Interviewer: What is the target?

Designer: Bacterial holo-[acyl-carrier-protein] synthase, the enzyme that attaches the phosphopantetheine arm to acyl carrier protein.

Interviewer: Here is the target's sequence: MILGLGLDVAEIPRIRDSLARFGERFIRRVLTEAEAAGMPANDPASYVAARFAAKEAAAKALGTGFAQGVTQTSIEVVNLPSGAPQLRLHGKALEIASAMGVEKMHISLTHGRDIAAATVILEGAA

And the starting nanobody, numbered sequentially rather than by an antibody scheme: QVQLVESGGGLVQAEGSLRLSCLVSGDIFDTSILGWYRQAPGKQREFVARIVNPEFTKYADSVRGRFTISKDNSKKTLYLQMGSLQPEDTAVYYCRLFLHPDYWGQGTQVTVSS

The predicted pose of the binder on its target:
Amino acid sequence: MILGLGLDVAEIPRIRDSLARFGERFIRRVLTEAEAAGMPANDPASYVAARFAAKEAAAKALGTGFAQGVTQTSIEVVNLPSGAPQLRLHGKALEIASAMGVEKMHISLTHGRDIAAATVILEGAA
Amino acid sequence: QVQLVESGGGLVQAEGSLRLSCLVSGDIFDTSILGWYRQAPGKQREFVARIVNPEFTKYADSVRGRFTISKDNSKKTLYLQMGSLQPEDTAVYYCRLFLHPDYWGQGTQVTVSS
């Protein structure tokens, strides 16, 4: 059973501008320590934009947005050895997913030249 | 690599008590929902209990009031304290770690005799 669905688009130039203007402060607000450690040295804006979109999509799927104690660092994107992305939830986001009855999370990420997009599906028991 | 190792199953008389343990290897203990499921002969696997933290637990109606789920983050261990056991509680009990990744233990047999 699908319990939640989220889709979001992030504009890479806006993310690049935020990185230029706010630097590490913006990174710490948006990315977990593990995500920040994975930032590429070359063109980090696409990497950050994809995660920004993923966290927005996840927050929409949870039905909270970034409220009820859910923050951008409560939602983490982890790459499997295969390179496939997965979501991990921390703190209040994890509690909310449990209360909803979420058993599996699905994520897809893509980006082009100027945008990154993410979709998240939260699945409960069949 | 994540491994879930259950222990503490066995034979117990009705109205008895048993404590199951599940040791979780790997770095994902704190970012997962942990739970117990069971499967009696000829039945589908069913939910027993799950925990996120001590203030956020859920139980199946059939075990509420008799079973208590808990965890020890320092030992990376999930527990199920089972009290007032009845023959219908006879099953293989499985530890589960879910959301990401979704793992199951191998199971531990609990047999409640009348």
């Amino acid at each position: 059973m699908i319990l939640g669905l989220g889709l979001d688009v992030a504009e890479i130039p806006r993310i690049r501008d935020s990185l230029a203007r706010f630097g590490e402060r913006f990174i710490r607000r948006v990315l977990t320590e593990a995500e920040a450690a994975g930032m590429p040295a070359n063109d980090p804006a696409s990497y950050v934009a994809a995660r920004f979109a993923a966290k927005e999509a996840a927050a929409k799927a949870l039905g909270t947005g970034f409220a009820q104690g859910v923050t951008q660092t409560s939602i983490e994107v982890v790459n499997l050895p295969s390179g496939a992305p997965q979501l991990r939830l921390h703190g209040k986001a994890l509690e909310i997913a449990s209360a909803m009855g979420v058993e599996k999370m699905h994520i897809s990420l893509t980006h082009g030249r100027d945008i990154a997009a993410a979709t998240v599906i939260l699945e409960g028991a069949a | 690599q994540v491994q879930l190792v259950e222990s503490g199953g066995g034979l117990v008389q009705a109205e008895g008590s048993l404590r199951l343990s599940c040791l979780v290897s790997g770095d994902i203990f704190d970012t997962s929902i942990l739970g117990w499921y069971r499967q009696a002969p000829g039945k589908q696997r069913e939910f027993v209990a799950r925990i996120v933290n001590p203030e956020f637990t859920k139980y199946a109606d059939s075990v509420r009031g008799r079973f208590t789920i808990s965890k020890d983050n320092s030992k990376k261990t999930l527990y199920l304290q089972m009290g007032s056991l009845q023959p219908e509680d006879t099953a293989v009990y499985y530890c589960r770690l879910f959301l990401h990744p979704d793992y199951w233990g191998q199971g531990t047999q609990v047999t409640v005799s009348s």

Which site are we discussing?

Designer: The target's stretch from Q86 to M105, where two strands flank a helix and a short loop. All structures and outcomes here are computed predictions, untested by experiment.

Interviewer: What does the nanobody variant R50K/N53V/F56I/D102I do?

Designer: Predicted affinity decreases. Neither the starting design nor this variant docks reliably, so contacts cannot explain why.

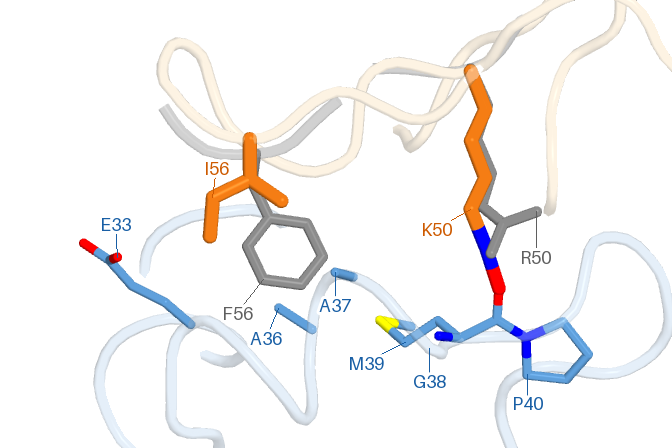
R50K and F56I near target E33 and A36 to P40, with the old binder overlaid on the new pose, old side chains gray, new ones orange and target residues blue. Throughout, dashed lines are the polar contacts of just the one model drawn; a bond that most other predictions lack is treated as absent in the text.

Interviewer: And N53Y/R96Y?

Designer: It is expected to hurt. Tyrosines in CDR2 and CDR3 leave the placement uncertain, and the start remains the running best.

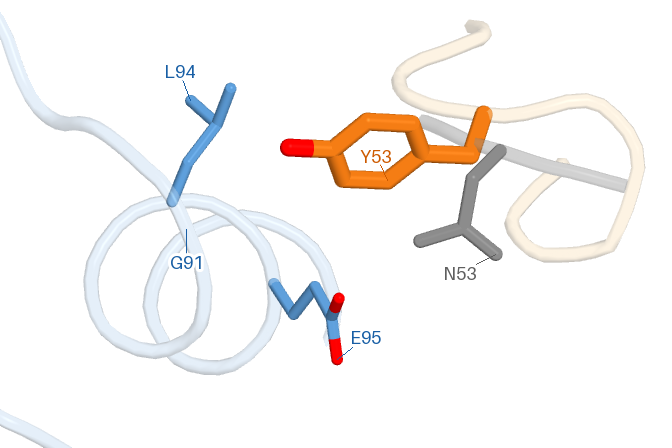
N53Y with target G91, L94 and E95.

Interviewer: What about T31R/F56N/H100N?

Designer: Predicted affinity falls. With one polar substitution in each CDR, there is still no dependable interface to interpret.

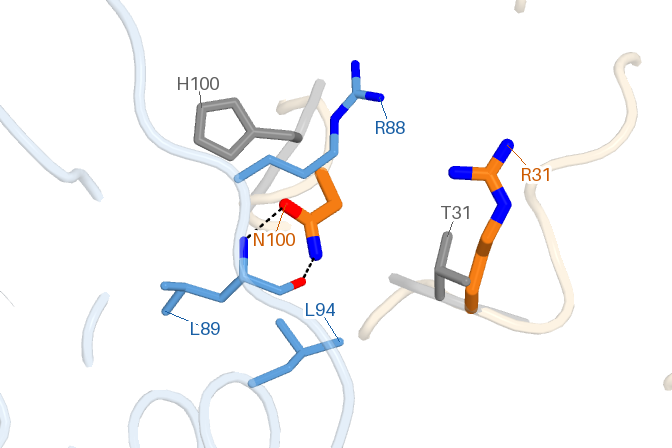
H100N and T31R, overlaid near target R88, L89 and L94.

Interviewer: How does T31K/S32L/R50F/F56L fare?

Designer: These CDR1 and CDR2 mutations are expected to hurt too. They add hydrophobic character overall, but no settled pose emerges.

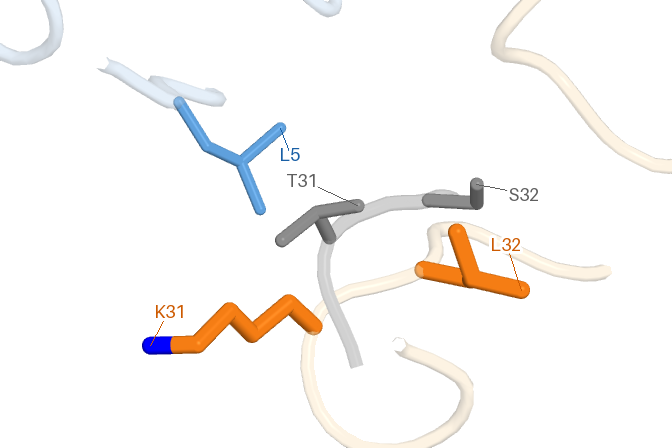
T31K and S32L, overlaid near target L5.

Interviewer: And T31R/I33L/F56N?

Designer: Predicted affinity increases, making this the running best. The nanobody now settles against the target's helix: its L33 packs against S98, N56 rests on E95, and R31 grazes L94. T31R and F56N failed to help alongside H100N, so leucine's different branching at 33 may matter, though I33L is never tested alone.

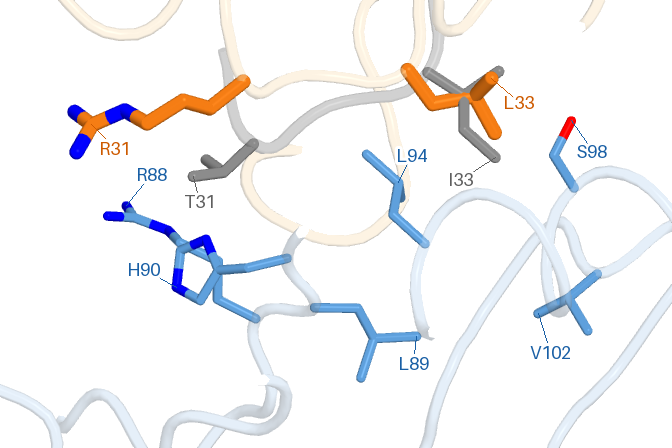
I33L and T31R with target R88, L94 and S98.

Interviewer: From there, what does R96K/P101N do?

Designer: Predicted affinity drops sharply. In CDR3, R96 had a salt bridge with target E103, and P101 brushed target R88. Now the pose is uncertain. Lysine keeps the charge but perhaps cannot reproduce arginine's reach and hydrogen bonding; losing proline's rigidity could also contribute.

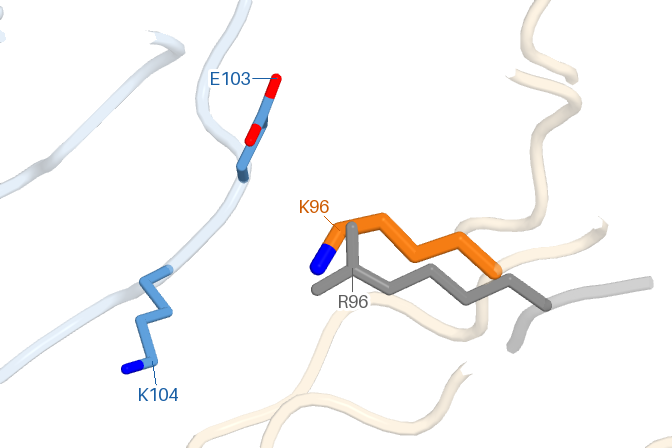
R96K with target E103 and K104.

Interviewer: And I28V/R96Y?

Designer: It is expected to hurt badly, and reliable docking disappears. I28 in CDR1 had no lasting target contact, so the likelier cause is that tyrosine cannot form R96's salt bridge.

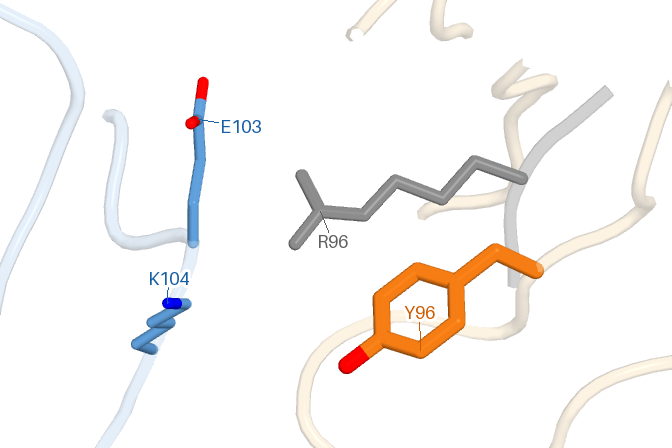
R96Y with target E103 and K104.

Interviewer: What about K58I/H100N?

Designer: This pair is expected to help and is carried forward. In CDR3, H100 lay against target V78, Q86 and R88, hydrogen bonding to Q86. The smaller N100 still touches Q86, hydrogen bonds to L87's backbone, and uses its own backbone to bond with R88. Its amide plausibly suits this exposed strand. In CDR2, K58 only skimmed target A99, and I58 skims both S98 and A99.

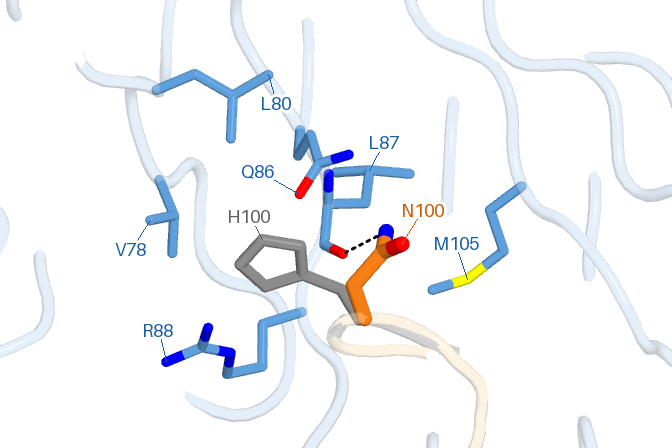
H100N with target Q86, L87 and R88.

Interviewer: How does D30S/E55D/F98L/P101D compare?

Designer: Predicted affinity rises, giving a new running best. Positions 30 and 55 have no steady contact before or after. L98 packs against target E103 as phenylalanine did, while D101 loses proline's light touch on R88.

Neighboring contacts rearrange. Framework Y37 now packs against E103, and L99 stops doing so. N100 leaves target Q86 and L87, lying against R88 and bonding to L89's backbone. R31 also meets R88, despite their like charges. No single mutation can take the credit.

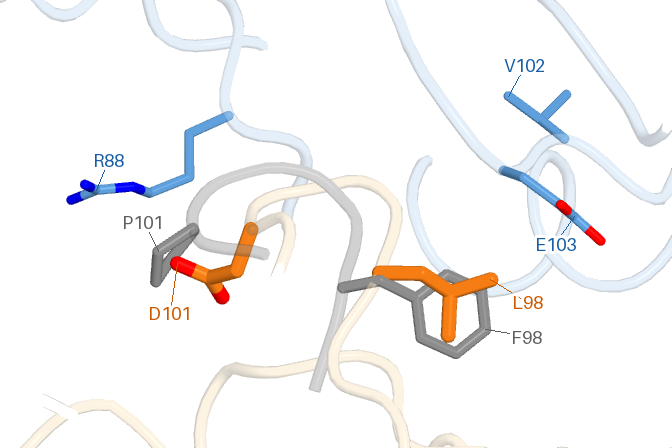
F98L and P101D with target R88, V102 and E103.

Interviewer: Then L33F/L99F/N100K/D102N?

Designer: Predicted affinity decreases greatly, with no trustworthy pose left. The binder's L99 sat among target L89, A97, V102 and M105, and L33 against S98; phenylalanines may crowd both spots. Lysine at 100 could also be repelled by target R88. D102 had only grazed target K104.

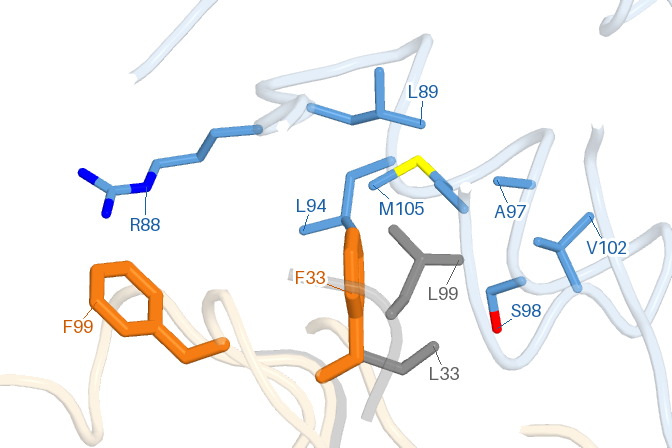
L99F and L33F, overlaid on the earlier pose near target L89, S98, V102 and M105.

Interviewer: And L99V/D102Y?

Designer: These are expected to help, and both join the running best. V99 gives up leucine's contacts with target L89 and A97, keeps V102 and M105, and adds packing on L94 and E103. The backbone hydrogen bond to E103 persists, and valine suits such strand-like pairing.

Where aspartate hardly reached target K104, Y102 packs against it and hydrogen bonds to M105's backbone. An aromatic ring can lie well along lysine's hydrocarbon stem. The binder's L33 also gains packing on L94, and R96 on E103.

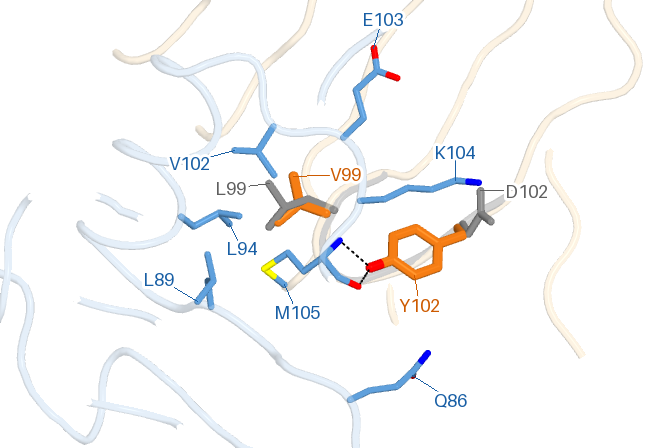
L99V and D102Y with target L94 and V102 to M105.

Interviewer: What happens with R31L/I58V?

Designer: Predicted affinity falls steeply, and the docking becomes doubtful. Leucine removes the like-charge pairing with target R88, but R31 also packed against that residue. Arginines can stack, so that contact may be useful. Shortening I58, which only brushed the target's helix, may contribute as well.

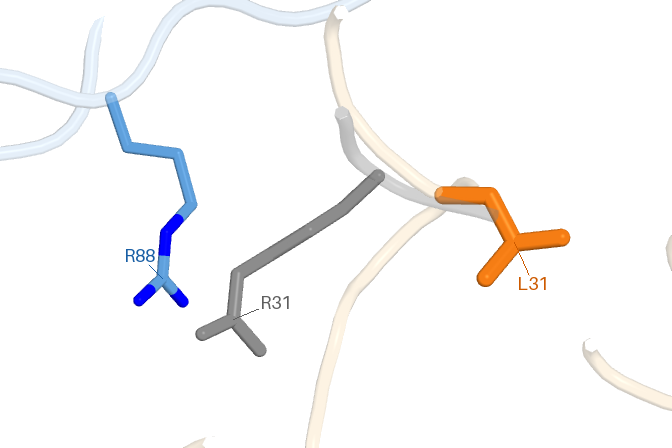
R31L with target R88.

Interviewer: And N53H/Y102W?

Designer: The pair is expected to hurt considerably, leaving no clear pose. N53 in CDR2 hydrogen bonded to target E95, and Y102 to M105's backbone. Both replacements are larger and put their donors elsewhere, so either could spoil the fit.

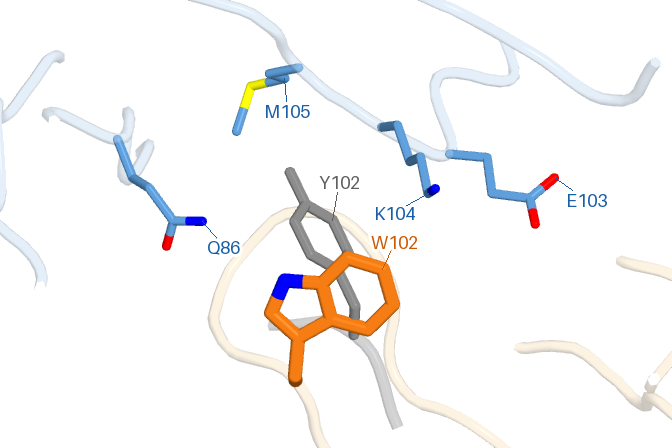
Y102W with target E103, K104 and M105.

Interviewer: What about R31T/L98F/N100H?

Designer: There is a large decrease in predicted affinity. Restoring these starting residues leaves no reliable placement, and R31 and N100 had both packed against target R88. F98 and H100 were tolerated in an earlier docked design, so their effect may depend on their neighbors.

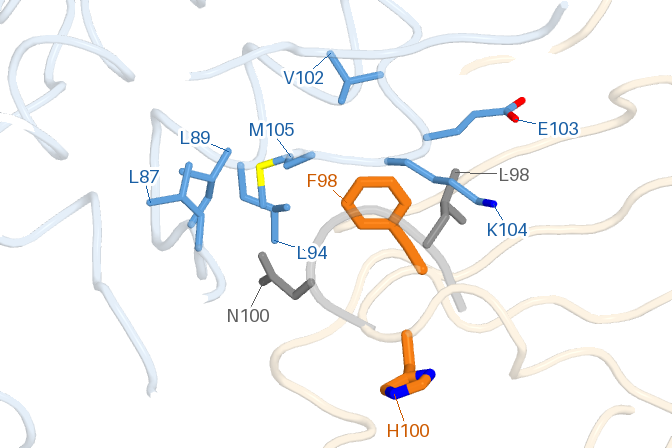
N100H and L98F, overlaid on the earlier pose near target L87, L89 and E103.

Interviewer: How does N56Y/I58T/R96A/Y102L do?

Designer: It is expected to hurt substantially. The nanobody docks, but in a shifted position. A96 loses arginine's salt bridge and packing with target E103. L102 trades tyrosine's contacts with K104 and M105 for packing and a backbone bond with E103. The binder's R31 leaves R88, and V99 leaves L94.

Y56 keeps asparagine's packing on target E95 and adds a bond to its backbone, T58 grazes only S98, and R50 bonds to S98's backbone. The new contacts apparently cannot offset the losses.

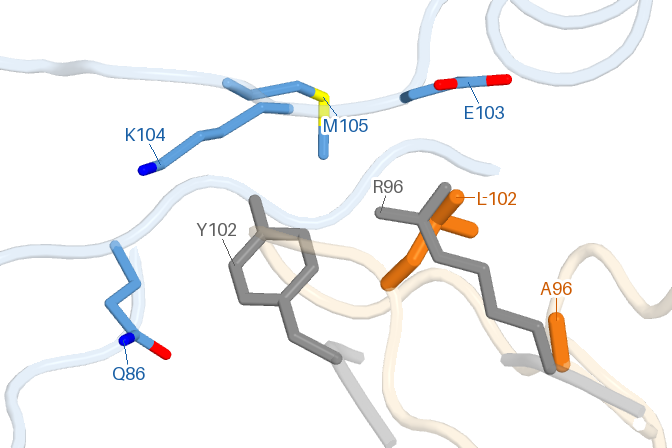
Y102L and R96A with target E103, K104 and M105.

Interviewer: And R50S/V99D/N100K/Y102W?

Designer: Predicted affinity decreases markedly, and no convincing pose remains. Aspartate puts a charge where V99 met hydrophobic target residues, next to acidic E103, which is probably costly. Serine may be too short to replace R50 against target S98, and N100K and Y102W again disturb residues that bonded to the target's backbone.

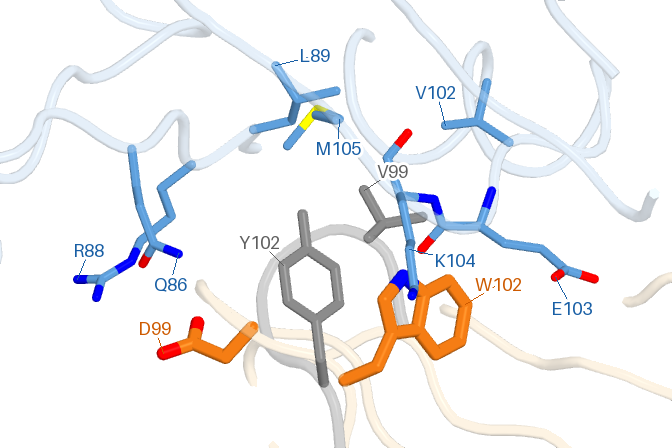
Y102W and V99D, overlaid on the earlier pose near target V102 to M105.

Interviewer: What does R50K/R96F/L98A/V99Y do?

Designer: It is expected to hurt greatly, again without dependable docking. R96, L98 and V99 all touched target E103. Phenylalanine cannot form the salt bridge, alanine offers less packing, and tyrosine may overfill valine's space. R50K also alters a residue resting on target S98.

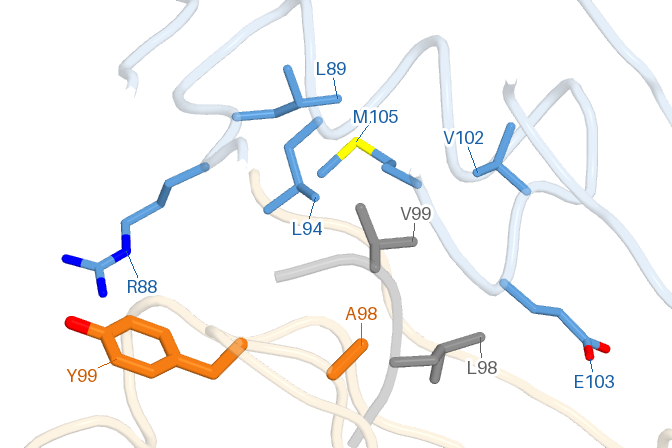
V99Y and L98A, overlaid on the earlier pose near target L94, V102, E103 and M105.

Interviewer: Which design is best overall?

Designer: The one carrying D30S/T31R/I33L/E55D/F56N/K58I/F98L/L99V/H100N/P101D/D102Y. Its predicted affinity is far above the start's, and its modelled interface is well defined.

Its sequence is: QVQLVESGGGLVQAEGSLRLSCLVSGDIFSRSLLGWYRQAPGKQREFVARIVNPDNTIYADSVRGRFTISKDNSKKTLYLQMGSLQPEDTAVYYCRLLVNDYYWGQGTQVTVSS

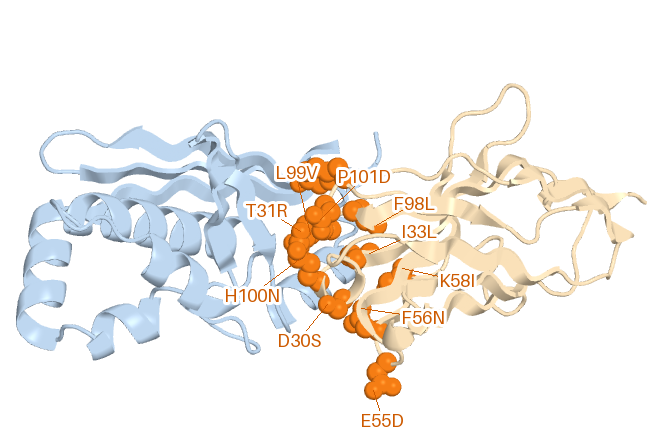
The final complex, with the target pale blue, the binder pale orange and side chains that differ from the start as orange spheres.

Interviewer: What does this target want from a binder?

Designer: The predictions favor surrounding target E103 with a salt bridge from R96, a hydrogen bond from Y37, packing from L98 and backbone pairing from position 99. That position suits a compact aliphatic side chain, such as valine, against target L94, V102 and M105. Nearby, they favor N100's small amide at target R88 and L89, and Y102's ring along K104.

On the target's helix, they favor binder L33, R50 and V52 packing across L94, E95 and S98, with N53 and N56 meeting E95. R31 seems worth keeping beside target R88.

They argue against replacing R96, putting aromatics or an acid at 99, and using lysine at 100 or tryptophan at 102. Each of these came with other mutations, so the individual preferences remain inferences.